Side-chain replacements in an antibody against a Klebsiella DUF3592 protein

A surface built mostly from strands asks a binder to satisfy exposed backbone groups with hydrogen bonds while also covering the tyrosines, valines and isoleucines beside them. This site on a Klebsiella DUF3592 domain-containing protein posed that problem to an antibody Fv. All structures and binding changes described here were computed predictions, not measurements.

Target: MEKYSGIIIRGPFYAMMAAVVFCFSRGFFLYWMIKRDPVATRASIVTYYPKTPNDRGEVSIVLTYNFSAEGEIYSKANQFMTINTVDRAKVYVGKEVPVIYYRANPKFSQLDYYHQELRQR

Starting Fv: VH: QVQLVQSGAEVKKPGSSVKVSCKASGGTSDDYLISWVRQAPGQGLEYLGYIHVYPGPANYNEKFKGRVTITADKSTSTAYMELSSLRSEDTAVYYCARTDLNEGGPPDPFEVWGQGTMVTVSS VL: DVVMTQSPLSLPVTLGQPASISCRSSQSFVYDDGDPYLNWFQQRPGQSPRRLIYKASDRDSGVPDRFSGSGSGTDFTLKISRVEAEDVGVYYCMQSITALYTFGQGTKLEIK

Folding the sequences together gives this model.
Amino acid sequence: MEKYSGIIIRGPFYAMMAAVVFCFSRGFFLYWMIKRDPVATRASIVTYYPKTPNDRGEVSIVLTYNFSAEGEIYSKANQFMTINTVDRAKVYVGKEVPVIYYRANPKFSQLDYYHQELRQR
Amino acid sequence: QVQLVQSGAEVKKPGSSVKVSCKASGGTSDDYLISWVRQAPGQGLEYLGYIHVYPGPANYNEKFKGRVTITADKSTSTAYMELSSLRSEDTAVYYCARTDLNEGGPPDPFEVWGQGTMVTVSS
Amino acid sequence: DVVMTQSPLSLPVTLGQPASISCRSSQSFVYDDGDPYLNWFQQRPGQSPRRLIYKASDRDSGVPDRFSGSGSGTDFTLKISRVEAEDVGVYYCMQSITALYTFGQGTKLEIK
């Protein structure tokens, strides 16, 4: 029984570990890909919605942005930023936000969270 | 159930200004855009610009730069479009349209339109 | 600017026959985790425009099943499977991916 338990646990364990590594690698791969040859740009908010504010007076904004690269318009949904609720008026459709993307394939993009405009104070 | 009701038709002389209103009624409460679109007789639709009613910034089609002003009064749920230095080419029906910024989904651009306001520019 | 180009500009159709209207954008729309922001409007004679289709393929409430939309990238299509008399009017596509929207030129649908 322990021999089979060891084999059975190892098999599902390796499959689970492979799945975890794959999921983590996808997120790290996006950041790593962009970092290899990043292009900074200004994207425009196309739509957004606020989530319920937390008890610290912060609200998470879920937004879609677009930007132009080499004659194509790239749109990316489900991008998050957290702001103080008192700053909600600073988020609106058409507002420019800093974005970085991978030069060889602009589908790989994200908000430039290290940019001063997106830093929370 | 949102309705957009615009002000009545106007006849204007060249060089003057016109201000068209667009009042929203019904279940209006959240962030939304009011856009202005015009249509000259027998021609297509032309986008003038929009206002994000809260917090109130407007954005304009560059073709109309310096001649169009879009404003809103949140307390009365009314948006305004003012076009100055009128020319005969500005004769058109002017529409307002609303875009809701929905929680959990993409915007609903121009789901609701006003009835239109005819502006005639003639000597 | 994103320019939207419709074809044909005039579309005479026999009642009960299908109709197809094309809309082409000057820039490719590349979607990642987002919906296509392409809309179709119908304007009957003497009326305000009415939205038929949003997100390239989703019908608005109350729009008959004979209307369908498709497309991605630069090429989008509105189809009417069987044209009825009440379908007479002008059809516009509109991109809403940029902050300032742009319309196609319009396609006038007429009954032969």

Antibody residues carry H: for the heavy chain or L: for the light chain, target residues have no prefix, and numbering is sequential along each chain. In the starting model, the heavy chain gathered around Tyr48, Tyr92 and Val93, while CDR-L1 paired backbone to backbone with Ile73 and Ser75. Each step was made from, and compared with, the best design so far, called the reference.

Step 1 combined H:L33G, H:H52D, L:D32S and L:P36A, and was predicted to be harmful. Previously, H:Leu33 had rested on Val93, H:His52 had contacted Tyr48, Tyr92 and Val93, and L:Asp32 had paired with Ser75, while L:Pro36 had no stable partner. The variant could not be placed reliably on the target, so no single replacement could be blamed. The starting design remained the reference.

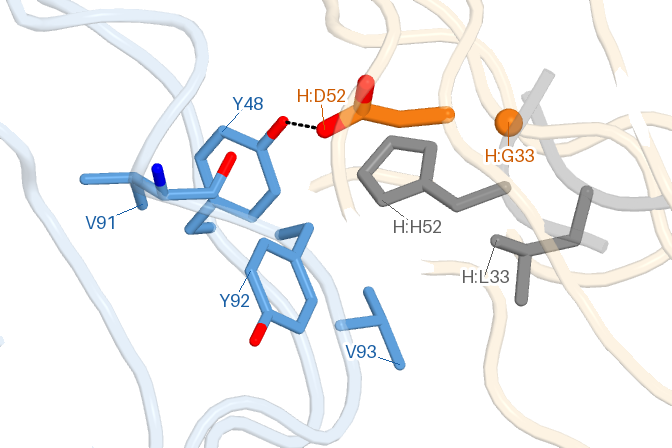
H:H52D and H:L33G near Tyr48, Tyr92 and Val93, with old side chains in gray, new ones in orange and target residues in blue. Dashes in these pictures mark polar contacts in a single prediction; the text follows the consensus of the predictions, so the two can differ.

Step 2, H:P57V in CDR-H2, was predicted to be very helpful. Valine lay against Tyr92 as proline had, and H:Tyr50 gained packing against Val93. Removing the proline ring may have let the loop settle while preserving a small hydrophobic contact. This variant became the reference.

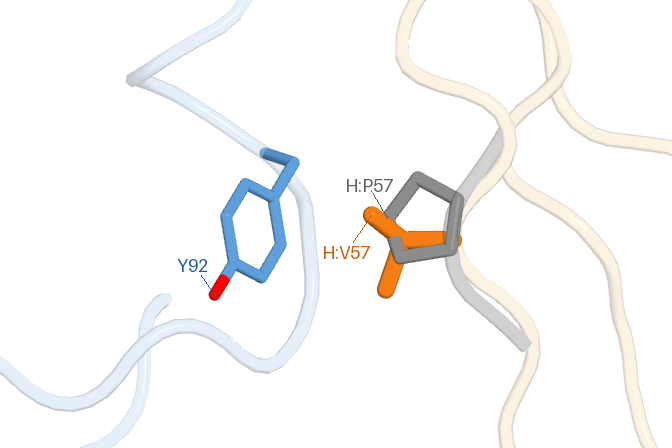
H:P57V beside the target's Tyr92.

In step 3, H:P106Y in CDR-H3 was predicted to be harmless, with no real gain. Proline's packing against Tyr49 gave way to a glancing contact between tyrosine and Thr47, and L:Asp32 lost its salt bridge to Lys76. Neither lost interaction seemed essential. The reference was unchanged.

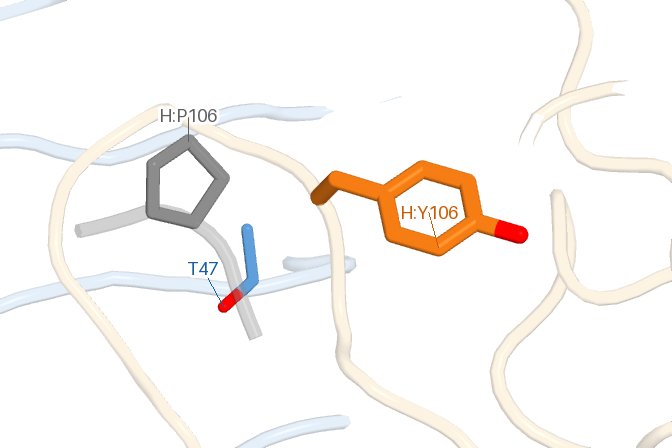
H:P106Y near Thr47, with the old binder laid onto the new pose.

Step 4 introduced L:S96F in CDR-L3, which was predicted to be harmful and was dropped. Like serine, phenylalanine only grazed Val46. Elsewhere, L:Asp32 traded its salt bridge for packing against Lys76 and a hydrogen bond to the Ala77 backbone, L:Tyr37 left Thr64, and H:Asp31 lost its hydrogen bond to Tyr48. The bulky ring may have disturbed neighbouring loops without adding a useful contact itself.

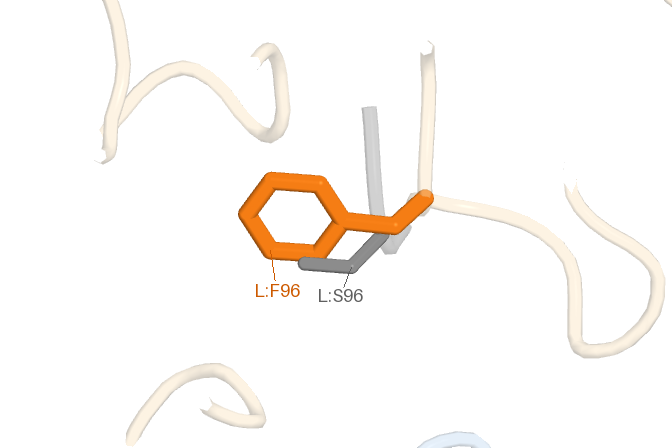
L:S96F, with no target residue close enough to be drawn.

For step 5, L:S28R in CDR-L1, the prediction was essentially neutral. Arginine kept the contact with Glu72 and the backbone pairing with Ile73, and L:Asp32 gained packing against Lys76. No salt bridge to Glu72 formed, which may explain why the added charge brought nothing. Serine stayed in the reference.

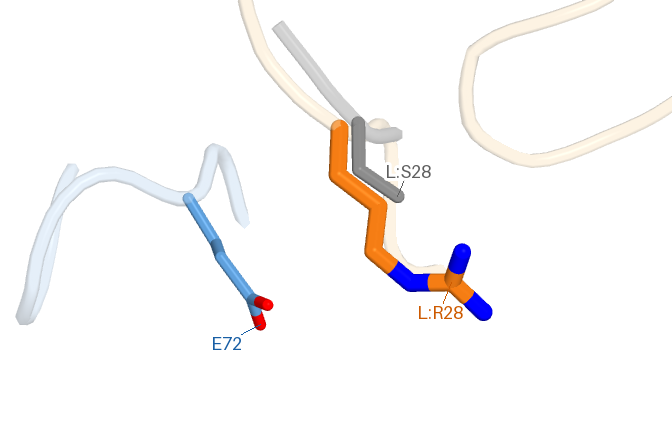
L:S28R next to Glu72.

Step 6 brought together H:H52D, H:V57P, H:G105A and H:P107G, a set predicted to be harmful. H:Asp52 kept histidine's hydrogen bonds to Tyr48 and the Val93 backbone but stopped packing against Tyr48, which also lost its bond to H:Asp31. In CDR-H3, H:Ala105 lost a faint contact with Tyr49, and H:Gly107 only skimmed Thr47. H:Pro57 still met Tyr92, but undoing the favourable valine replacement was a likely contributor. None of the set was kept.

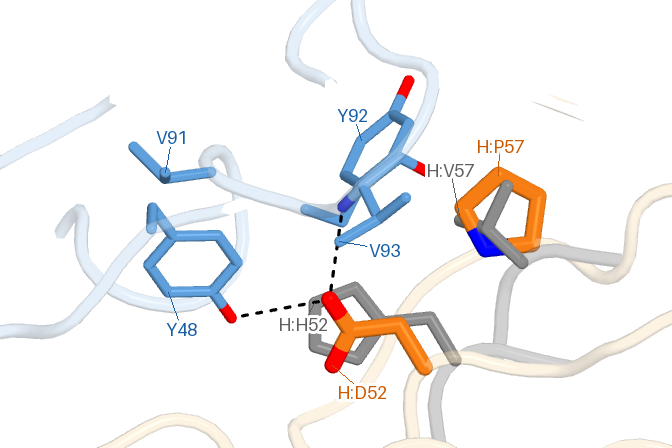
H:H52D and H:V57P with Tyr48, Tyr92 and Val93.

The pair in step 7, H:L33G and H:H52V, was predicted to be very harmful and was discarded. Glycine gave up leucine's contact with Val93. H:Val52 reached Val93 but lacked histidine's hydrogen bonds and its packing against both tyrosines, and the H:Asp31 bond to Tyr48 disappeared. New packing between L:Phe29 and Ile73 apparently could not offset stripping this patch of both polar and hydrophobic partners.

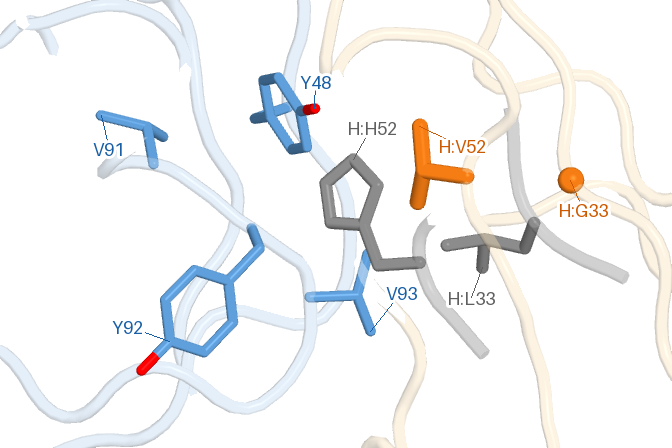
H:H52V and H:L33G facing Tyr48, Tyr92 and Val93.

Step 8 paired L:Q27I with L:I97N and was predicted to be harmless but no improvement, so the reference stood. L:Ile27 touched Ile73 as glutamine had. L:Asn97 kept the backbone hydrogen bond to Asn66 but lost packing against Ile73 and Ser75. L:Phe29 gained contact with Ile73, perhaps compensating.

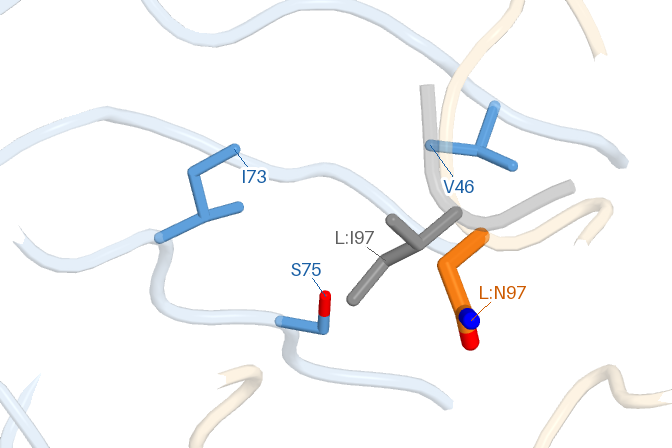
L:I97N near Val46, Ile73 and Ser75.

In step 9, H:H52M alone was predicted to be harmful. Methionine packed against Tyr48, Tyr92 and Val93 but made neither of histidine's hydrogen bonds, and H:Asp31 again lost its bond to Tyr48. H:Asn102 gained a backbone hydrogen bond to Thr47, and L:Tyr37 met Ser75. The result suggested that hydrophobic contact at H:52 could not substitute for polar bonding. The reference kept histidine.

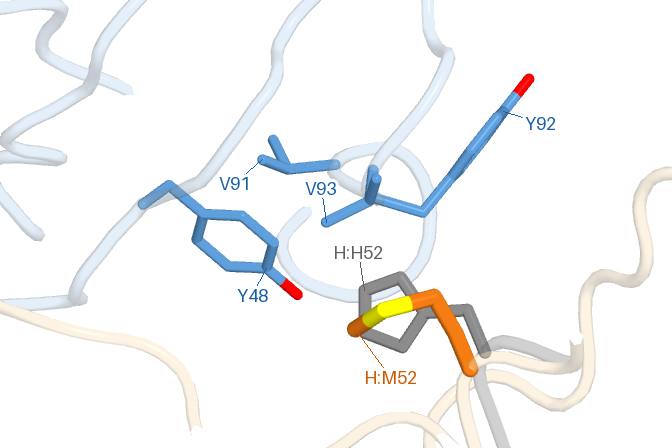
H:H52M among Tyr48, Val91, Tyr92 and Val93.

Step 10, H:P55K with L:A99W, was predicted to be very harmful and was not retained. H:Pro55 had rested on Ala89, and L:Ala99 had lightly touched Ser44, Ile45, Val93 and Gly94. No dependable model of the new complex emerged. Lysine near Arg88 might have been repelled, or tryptophan might have been too large, but both explanations remained conjecture.

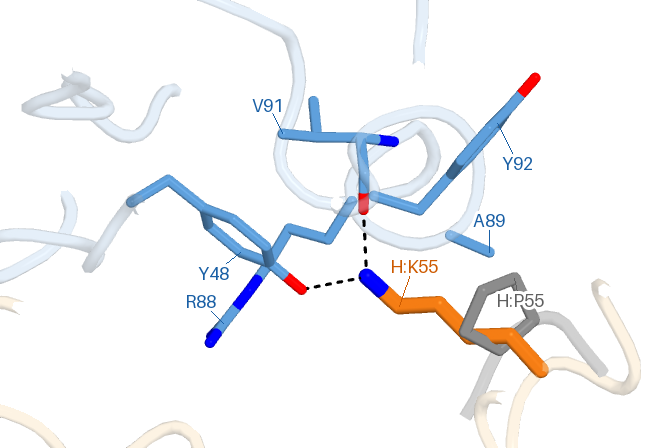
H:P55K near Arg88, Ala89 and Tyr92.

Step 11 combined H:H52D and L:D32T, which were predicted to be helpful and entered the reference. H:Asp52 preserved histidine's hydrogen bonds and packed against both tyrosines. L:Thr32 kept the backbone pairing with Ser75 and lay against Lys76 in place of the salt bridge. The H:Asp31 bond to Tyr48 vanished here too, so its loss alone was unlikely to explain earlier setbacks. The contacts did not clearly account for the gain, and neither replacement was tested alone.

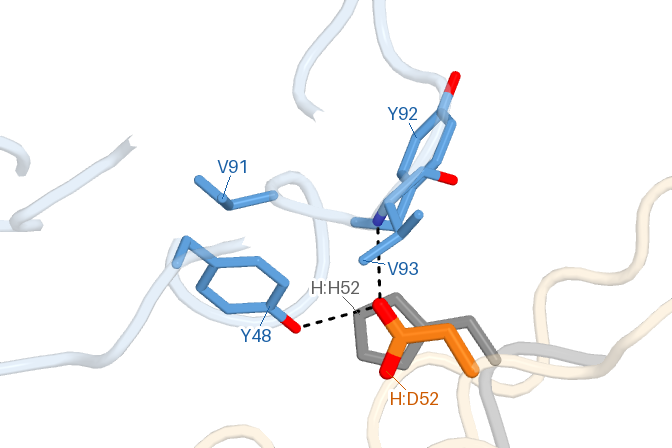
H:H52D beside Tyr48, Tyr92 and Val93.

Step 12 made H:Y54F, H:E103R, L:S28W and L:A99F, together predicted to be harmful. H:Phe54 still covered Arg88 and Ala89, while H:Arg103 lost a marginal contact with Tyr49. L:Phe99 packed against Val46, Val93 and Gly94, and L:Phe29 against Ile73. L:Trp28 stayed on Glu72 but lost its backbone bond to Ile73, so frayed strand pairing may have outweighed the added packing. The set was dropped.

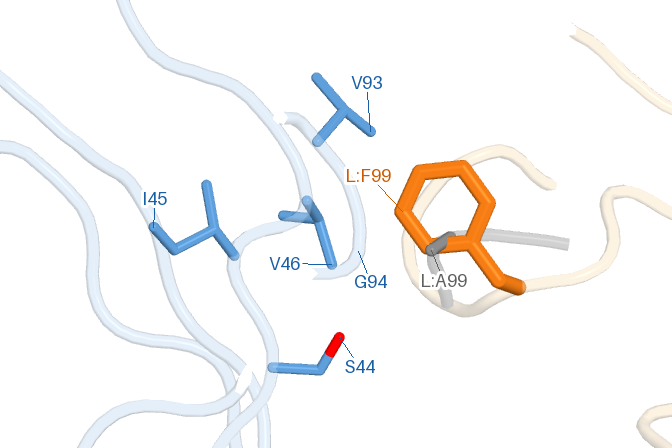
L:A99F with Val46, Val93 and Gly94.

L:A99P, in step 13, was predicted to be harmless, leaving the reference as it was. Proline turned alanine's light contacts with Ser44, Val93 and Gly94 into firmer packing, but no longer brushed Ile45 or Asn66. A closer fit here seemed insufficient by itself.

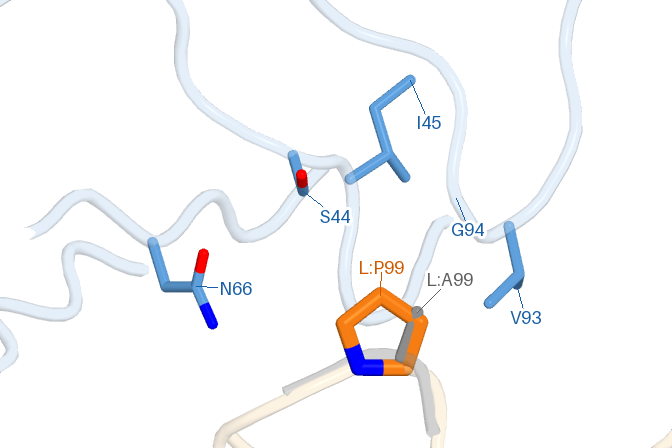
L:A99P near Ser44, Val93 and Gly94.

Step 14 joined H:N102Y, H:P107G, L:Y31M and L:A99P, and was predicted to be helpful. H:Tyr102 only grazed Tyr49, like asparagine, and H:Gly107 gave up proline's packing against Val46 and Thr47. L:Met31 sat more firmly on Ser75 than tyrosine had, and L:Pro99 packed against Ser44 and Gly94. New hydrogen bonds linked L:Thr32 to the Ser75 backbone and L:Tyr37 to Thr64. A better seated CDR-L1 was a plausible cause, though no single replacement could be credited. All four were carried forward.

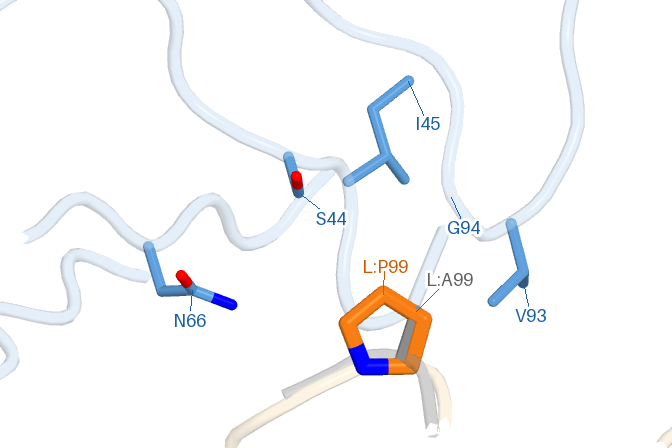
L:A99P in the combined variant, with Ser44, Val93 and Gly94.

This variant was the best overall and was predicted to bind far better than the start. It carried H:H52D, H:P57V, H:N102Y, H:P107G, L:Y31M, L:D32T and L:A99P.

Final Fv: VH: QVQLVQSGAEVKKPGSSVKVSCKASGGTSDDYLISWVRQAPGQGLEYLGYIDVYPGVANYNEKFKGRVTITADKSTSTAYMELSSLRSEDTAVYYCARTDLYEGGPGDPFEVWGQGTMVTVSS VL: DVVMTQSPLSLPVTLGQPASISCRSSQSFVMTDGDPYLNWFQQRPGQSPRRLIYKASDRDSGVPDRFSGSGSGTDFTLKISRVEAEDVGVYYCMQSITPLYTFGQGTKLEIK

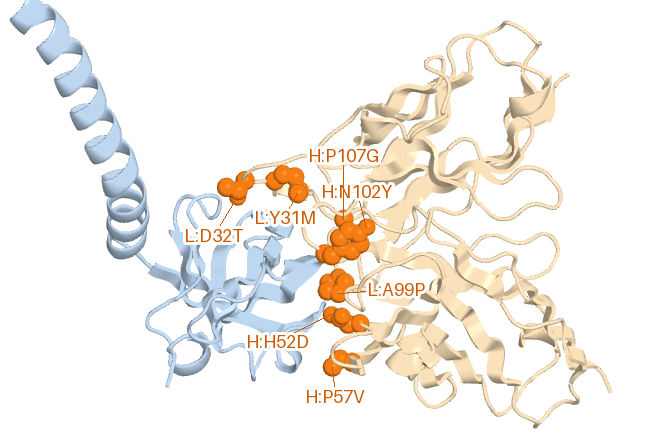
The final complex, with the target in pale blue, the binder in pale orange and side chains that differ from the start as orange spheres.

The predictions favoured a binder that held two regions. Around Tyr48, Tyr92 and Val93, they favoured a hydrogen-bonding side chain at H:52, either histidine or, in suitable company, aspartate. Hydrophobic support came from H:Leu33, H:Tyr50, H:Pro55 and H:Leu101, and valine in place of proline at H:57 was the clearest single gain. Along Ile73 to Ser75, they favoured intact backbone pairing through L:28, L:30 and L:32, with methionine at L:31 and threonine at L:32 in the best combination, and no need for a salt bridge to Lys76. Alanine or proline suited L:99. They disfavoured nonpolar residues at H:52 and phenylalanine at L:96. Less certainly, because these appeared only in combinations, they also disfavoured glycine at H:33, lysine at H:55 and large aromatics at L:28 or L:99.